User: What does the starting design look like, and how does it sit on its target, the bacterial protein GlcG?

Target sequence: MTETRTVERPRLTLAGARAILAAAEAEASRNGWPVAIAVVDEGGHLYAFARLDDTQLGSIKVAIGKARSAVLFKRESRLWEEALKAGRLSPLAFPDLLPAEGGIPLLAGGQIVGGIGVSGVKPDEDARVARAGAEALA

Starting binder sequence: SSRPLTEEDRKELAEFKKEILDAGAKYGWQQEAEEFVDILFIPKVLKTAEQAAVVYLAGQRLLAEIREYQ

Structure prediction before any mutation:
Amino acid sequence: MTETRTVERPRLTLAGARAILAAAEAEASRNGWPVAIAVVDEGGHLYAFARLDDTQLGSIKVAIGKARSAVLFKRESRLWEEALKAGRLSPLAFPDLLPAEGGIPLLAGGQIVGGIGVSGVKPDEDARVARAGAEALA
Amino acid sequence: SSRPLTEEDRKELAEFKKEILDAGAKYGWQQEAEEFVDILFIPKVLKTAEQAAVVYLAGQRLLAEIREYQ
């Protein structure tokens, strides 16, 4: 058996990030939801972003934070929210964690290639917009 | 090991919760402030002074973010 020292992985392109963003934006617009939508790469760095009209300014940083959290911790940001609600408060000390629903990892072939984060309406509505974007990558 | 919250502790937490919500409304963070409060100020979870201290620290960080939008 040979040890590998590198692996090939899919990488999100700008065209992919734009398609994800467009699908999320369509879902938000269809529902009349003013949100900020952030797509980040596999390192959690901003790749594409849209702020729909009338979206609160706080939604900008929070959407980016939710997207980054999903990539860096390899899971939906909702899972951390659930942990807090169950009484586990230690996630509040984690760097780069935003423990609120609305952040979802982007997957290609089972590999995380980025994240999408949404903020501006109710958490479940934020997540629905994020999921519409994430599903466009598949 | 951490002491249970008293009635006075819960009153102080409620006042802090209101401060966060008021700042969110004033500086364009209303939805996000409401979400954070709903996550952090759950009576069934928040039982001890140690837990309250953690929530105060997280809430102070949030207030600092919100108030930078002045």

Reply: It is a 70-residue helical minibinder. Its second helix runs from target Gln56 and Ser59 across to Glu81 and Leu84. Its third helix lies against target Leu89 and Leu92 and forms salt bridges with target Lys61. Structures and outcomes here all come from computer prediction, not measurement. Each candidate is compared with the parent, meaning the best design so far.

User: How does Val54Trp stack up against the starting design?

Reply: Ahead in predicted binding, so it becomes the parent. In the binder's third helix, Val54 packs against target Leu89 and Leu92. Tryptophan keeps Leu89 and trades Leu92 for Ser90 and Ala93. Its broad ring probably covers this largely nonpolar patch more fully, though backbone hydrogen bonds to target Gln56 disappear elsewhere.

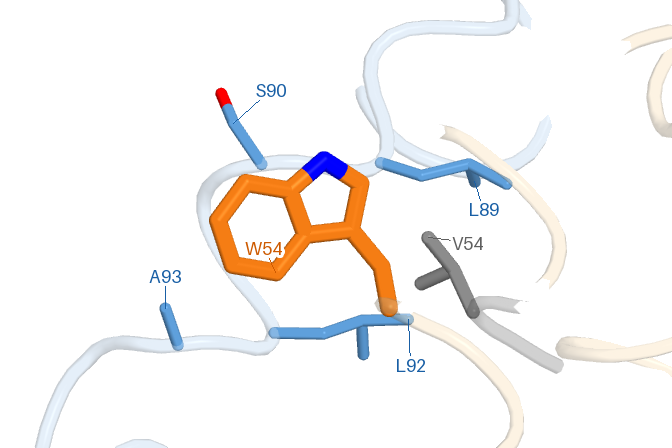
Val54Trp by target Leu89, Ser90, Leu92 and Ala93, with the old side chain gray, the new one orange and target residues blue. Dashes in these pictures mark polar contacts in a single prediction; the description keeps to bonds found in a majority of the models.

User: Does Leu46Glu leave binding unchanged?

Reply: No, predicted binding falls sharply, and the parent stays. Binder Leu46, in a loop, only grazes target Leu89, yet with glutamate there is no reliable pose. So slight a contact hardly explains that; perhaps the leucine supports the binder's own fold.

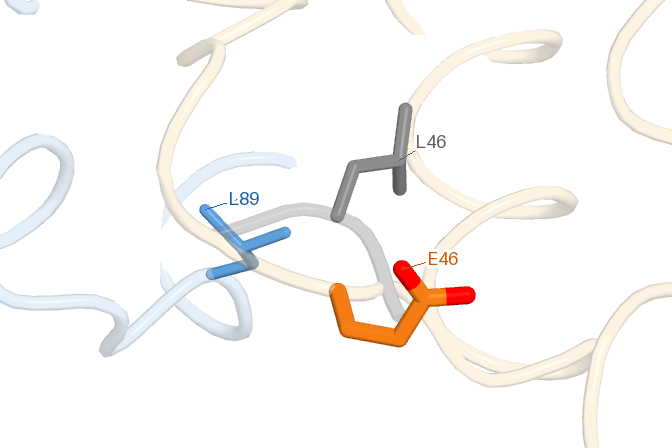
Leu46Glu beside target Leu89.

User: With Tyr27Leu and Glu32Asp, is binding tightened or loosened?

Reply: Loosened, going by the prediction, so neither is kept. Position 27, in the first helix, loses a faint touch on target Leu57. Glu32, in the second helix, hydrogen-bonds to target Gln56, Ser59 and Ser119, while aspartate keeps Gln56 but loses the serines. The same charge on a shorter arm may not reach, though the edits aren't separated.

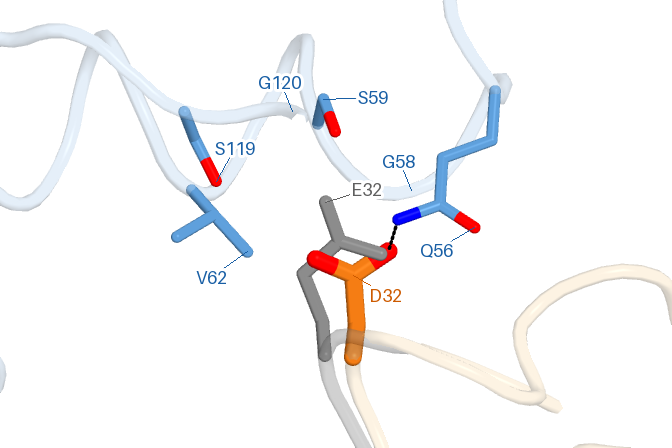
Glu32Asp among target Gln56, Ser59, Val62 and Ser119.

User: Where does Gln31Asp stand against the parent?

Reply: Behind it in predicted binding, so it is dropped. Binder Gln31, in the second helix, packs against target Val121 and hydrogen-bonds to its backbone. Aspartate bonds to target Gln56 instead, which apparently doesn't make up for leaving Val121.

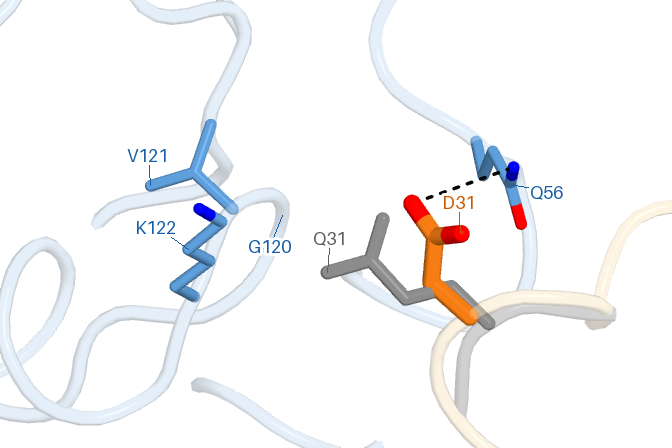
Gln31Asp near target Gln56 and Val121.

User: Does Glu35His leave binding as it is?

Reply: No, predicted binding rises greatly, and this is the new parent. Binder Glu35, in the second helix, touches target Pro123 but sits near the like charge of Asp126. Histidine hydrogen-bonds to target Glu81 and packs against it, Ala100, Glu101 and Pro123. The gain plausibly comes from swapping a repelled acid for a ring that can donate a hydrogen bond.

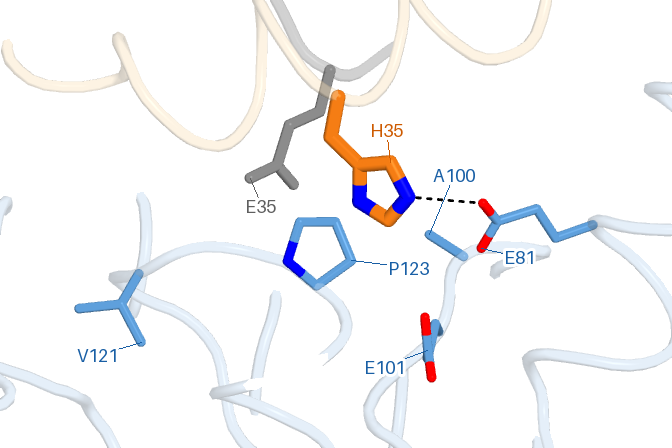
Glu35His among target Glu81, Ala100, Glu101 and Pro123.

User: Do Thr6Ser, Val55Ala and Glu68Lys tighten or loosen binding?

Reply: They are predicted to tighten it, and all carry forward. Binder position 6 has no lasting contact either way, and position 55 loses a light touch on target Leu89. Glu68, in the third helix, has no stable partner in the parent, and lysine there sits near target Lys61, a like charge. These contacts don't explain the gain.

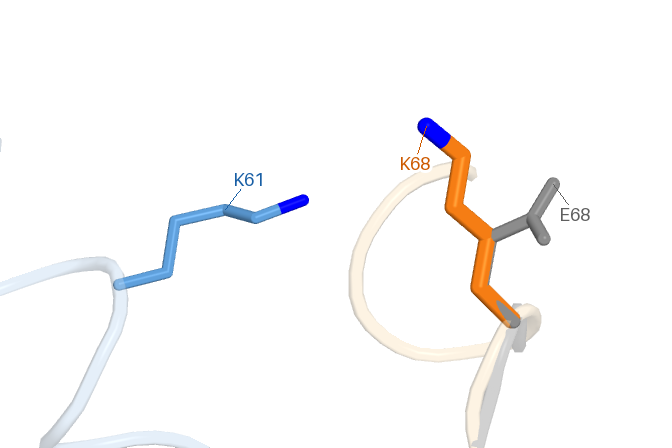
Glu68Lys near target Lys61.

User: How does Glu32Arg compare with the parent?

Reply: Far behind in the prediction, so it is set aside. Binder Glu32 hydrogen-bonds to target Ser59 and Ser119 and packs against Val62; with arginine, no dependable pose emerges. A longer, positive side chain probably can neither fit there nor accept those bonds.

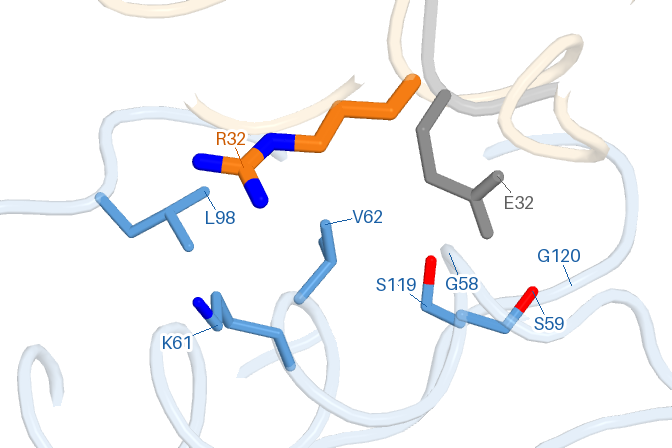
Glu32Arg laid onto the earlier design's pose, near target Ser59, Val62 and Ser119.

User: Is binding unchanged with Ile42Thr and Arg61Lys?

Reply: No, it is predicted to go up, and both join the parent. Binder loop position 42 stops packing against target Lys85, and third-helix position 61 gives up its hydrogen bond to target Leu92's backbone. Meanwhile binder Ile39 gains target Lys85, binder Leu40 gains target Leu84, and binder Gln51 bonds to target Gly87's backbone. The binder may settle better, but neither edit can be credited alone.

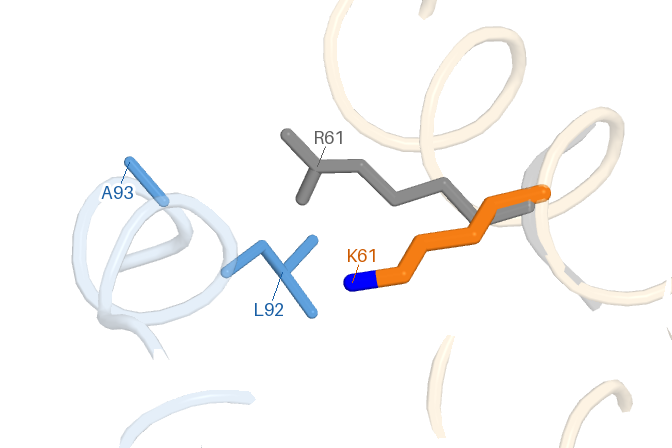
Arg61Lys beside target Leu92 and Ala93.

User: With Trp29His, Gln30His and Ile39Tyr, is binding tighter or looser?

Reply: Much looser, by the look of the prediction, and none is kept. In the parent, Trp29 packs against target Gly58 and Val62, Gln30's backbone bonds to target Gln56, and Ile39 nestles among target Glu81, Leu84, Lys85 and Ala100. The candidate has no trustworthy pose. Shrinking one packing residue and enlarging another could spoil the second helix's fit.

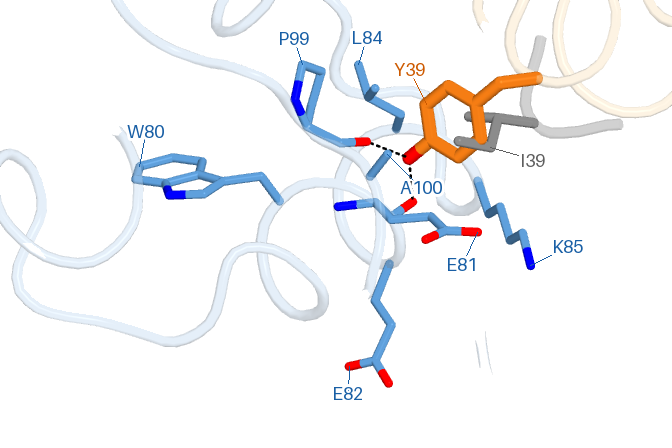
Ile39Tyr near target Glu81, Leu84, Lys85 and Ala100.

User: How does a candidate with Gln31Asn, Glu65Lys and Lys68Glu stack up?

Reply: Behind the parent in predicted binding, so it is dropped. Binder Asn31 bonds to target Gly120's backbone but loses glutamine's packing against Val121. The salt bridge to target Lys61 moves from binder position 65 to 68. Either the shorter side chain or the relocated charge could be responsible.

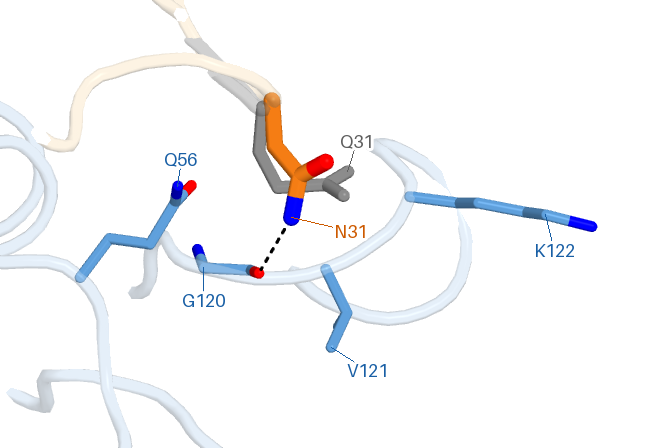
Gln31Asn near target Gln56, Gly120 and Val121.

User: Does Leu40Tyr leave binding unchanged?

Reply: No, predicted binding drops steeply, and the parent stands. Binder Leu40, in the second helix, packs against target Leu84 and Leu92. Tyrosine keeps both and adds Leu89, so lost contacts aren't the explanation. Its rigid ring and hydroxyl may fit poorly among these leucines.

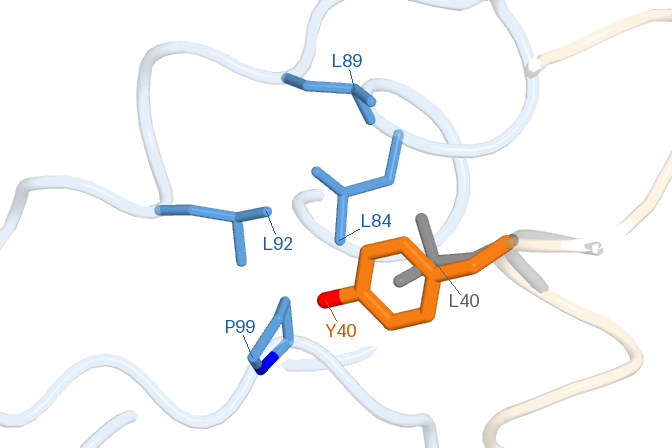
Leu40Tyr among target Leu84, Leu89 and Leu92.

User: Do Lys44Tyr, Lys68Glu and Tyr69Ile tighten binding or loosen it?

Reply: They loosen it greatly in the prediction, and none carries forward. Binder loop position 44 skims target Lys85 either way. Binder Glu68 forms a salt bridge with target Lys61, while Ile69, in the third helix, loses tyrosine's packing against target Leu57. That loss may contribute, and the added bridge isn't enough to rescue the combination.

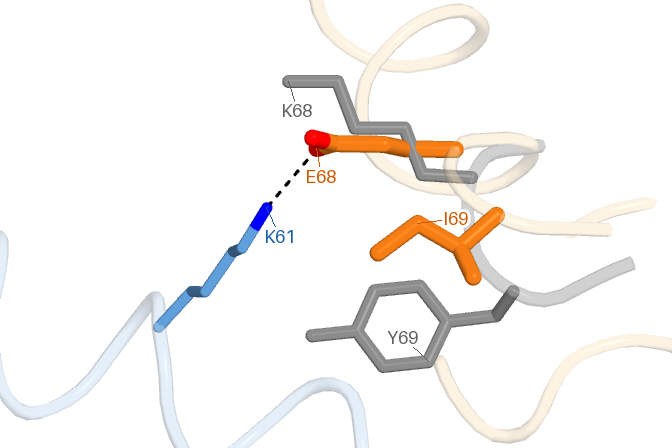
Tyr69Ile and Lys68Glu near target Lys61, with the old binder laid onto the new pose.

User: How does Gln31Asp fare against the present parent?

Reply: Behind it in predicted binding, and again it is dropped. Binder Gln31 now packs against target Gly120 and Val121. Aspartate keeps Gly120 and hydrogen-bonds to target Gln56 but loses Val121. Every shorter replacement here loses Val121, suggesting that glutamine's length matters.

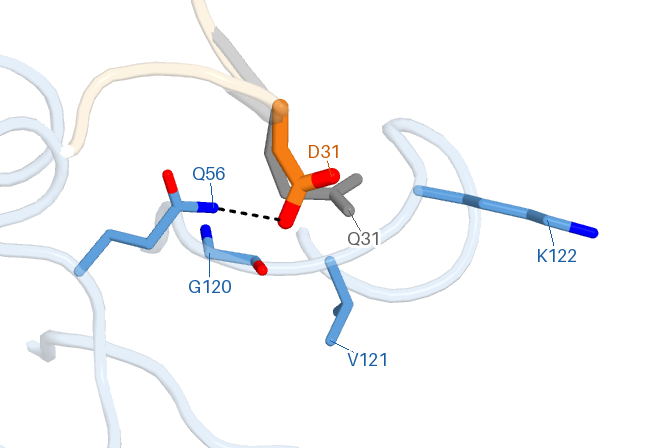
Gln31Asp near target Gln56, Gly120 and Val121.

User: Do Gly28His, Glu32His and Asp38Trp leave binding where it is?

Reply: No, it is predicted to fall a long way, so the parent remains. Binder His28 preserves the loop's backbone bond to target Gly58, and Trp38, in the second helix, gains packing against target Lys85. But binder His32 keeps only target Val62, losing Ser59 and Ser119, and binder His35 slips off target Glu81 and Glu101. The lost serine bonds are a plausible cause, though not an isolated one.

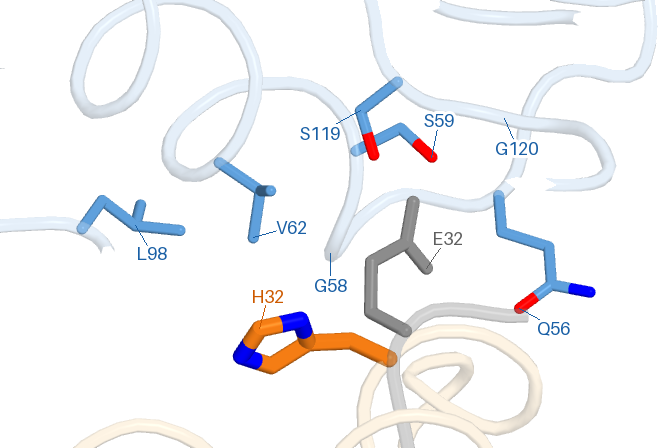
Glu32His near target Ser59, Val62 and Ser119.

User: With Val45Ala, is binding tightened or loosened?

Reply: Seemingly neither: the prediction is roughly level, and the parent keeps valine. This binder loop residue packs against target Lys85 and Leu89, while alanine retains only Lys85. Its Leu89 contact appears to add little.

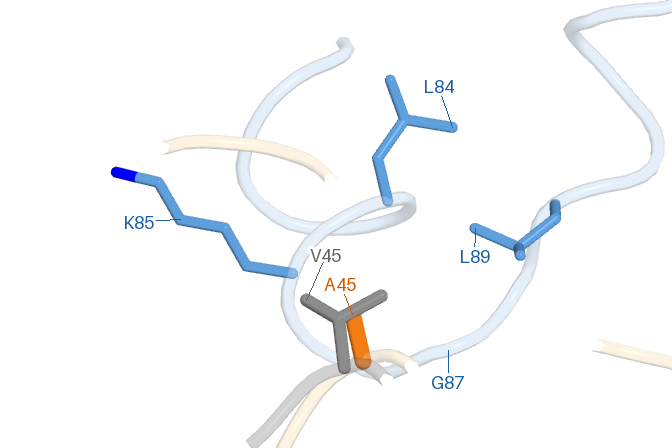
Val45Ala beside target Lys85 and Leu89.

User: How do Glu32Asn and Ile39Tyr together compare with the parent?

Reply: Far behind in predicted binding, so both are dropped. Binder Asn32 still bonds to target Ser119 and reaches Ser59's backbone, but loses glutamate's bond to the Ser59 side chain. Binder Tyr39 keeps target Glu81, Leu84 and Lys85 but loses Ala100. A shorter, neutral partner for the serines could hurt, as could a ring too bulky for isoleucine's place.

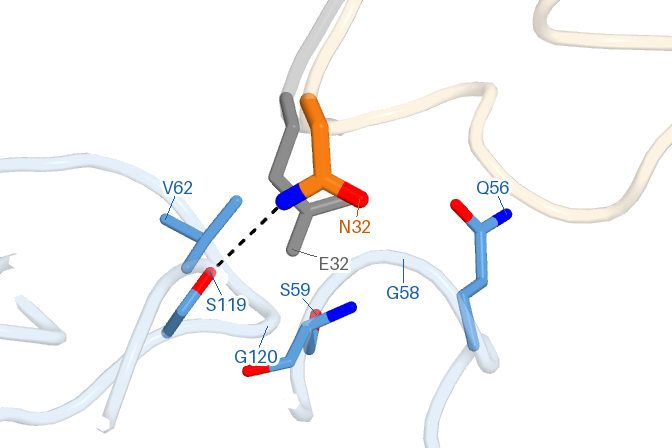
Glu32Asn near target Gly58, Ser59, Val62 and Ser119.

User: Do Glu32Ala and Leu40His leave binding unchanged?

Reply: No, predicted binding falls heavily, and neither is kept. The candidate finds no convincing pose. Alanine cannot make binder Glu32's hydrogen bonds to the target serines, and histidine puts a polar ring where binder Leu40 meets target Leu84 and Leu92. Either might be enough.

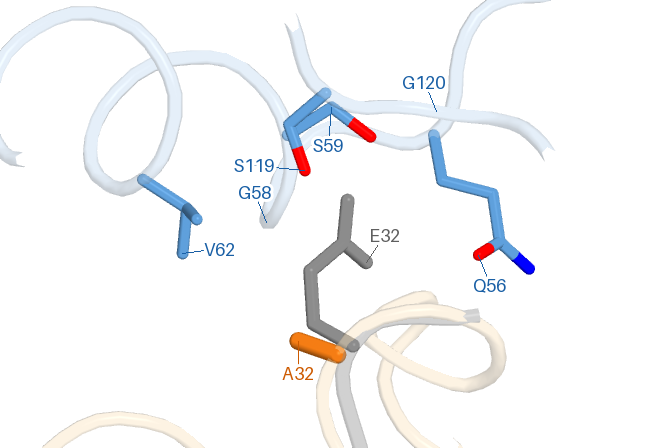
Glu32Ala laid onto the earlier design's pose, near target Ser59, Val62 and Ser119.

User: Is binding tightened or loosened by His35Arg, Ile39Ser and Tyr69Arg?

Reply: Greatly loosened, according to the prediction, so the parent holds. Binder Arg35 forms salt bridges with target Glu81 and Asp126 but approaches the like charge of Lys66. Binder Ser39 trades isoleucine's packing for a hydrogen bond to target Glu81, and binder Arg69 loses target Leu57. The new polar contacts probably can't repay the lost packing, so arginine's own effect is unclear.

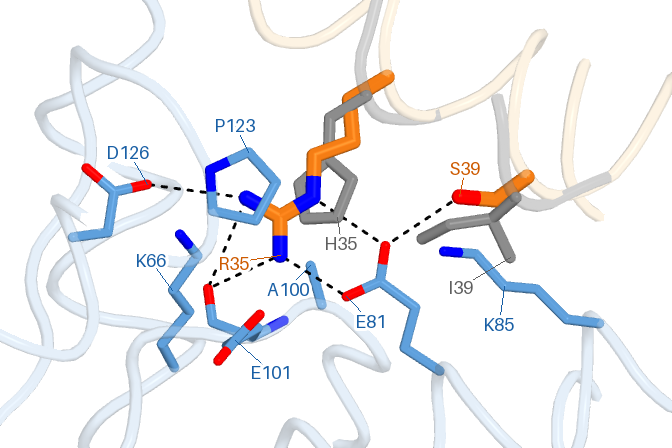
His35Arg and Ile39Ser near target Lys66, Glu81, Lys85 and Asp126.

User: How does a candidate with Gln30Leu, His35Asn and Val45Ala stack up?

Reply: Behind the parent in predicted binding, so it is dropped. Binder Leu30 keeps the backbone bond to target Gln56, and Ala45 only brushes the target. Binder Asn35 bonds to target Val121's backbone and keeps Pro123, but loses Glu81, Ala100 and Glu101. Since Val45Ala alone is about level, losing histidine is a reasonable suspect, though unproven.

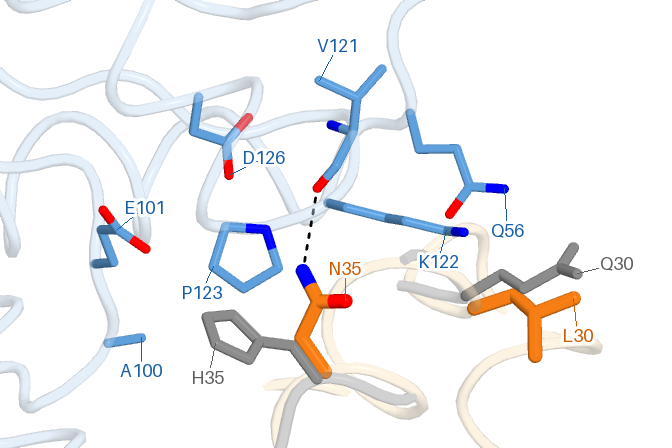
His35Asn and Gln30Leu near target Gln56, Val121 and Pro123.

User: Which design comes out best overall?

Reply: The one carrying Thr6Ser, Glu35His, Ile42Thr, Val54Trp, Val55Ala, Arg61Lys and Glu68Lys. It is predicted to bind far better than the start, with a confidently modelled interface.

Final sequence: SSRPLSEEDRKELAEFKKEILDAGAKYGWQQEAEHFVDILFTPKVLKTAEQAAWAYLAGQKLLAEIRKYQ

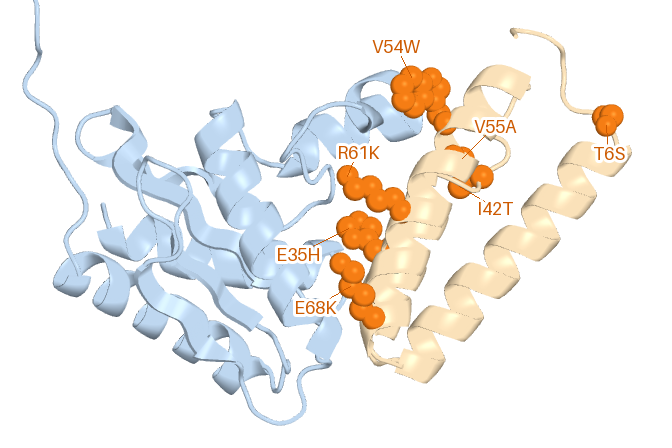
The final complex, with the target pale blue, the binder pale orange and side chains that differ from the start as orange spheres.

User: So what does this target want from a binder?

Reply: The predictions favor a second helix combining well-placed polar groups with snug packing: glutamine at 31 to reach target Val121, glutamate at 32 for target Ser59 and Ser119, and histidine at 35 beside target Glu81. Ile39 and Leu40 supply aliphatic packing around target Leu84. In the third helix, they favor tryptophan at 54, over target Leu89 to Ala93. His35 and Trp54 are the gains shown by single edits. Binder Trp29, Glu65 and Tyr69 also hold contacts, but are only ever changed alongside other residues, while position 45 tolerates alanine.

The predictions disfavor shortening 31, an acid at 35 or 46, and tyrosine at 40. Every candidate replacing Glu32 or Ile39 also falls behind, although only Glu32Arg is tested alone. An extra salt bridge or ring contact is no guarantee of better predicted binding, especially when existing packing or hydrogen bonds are given up with it.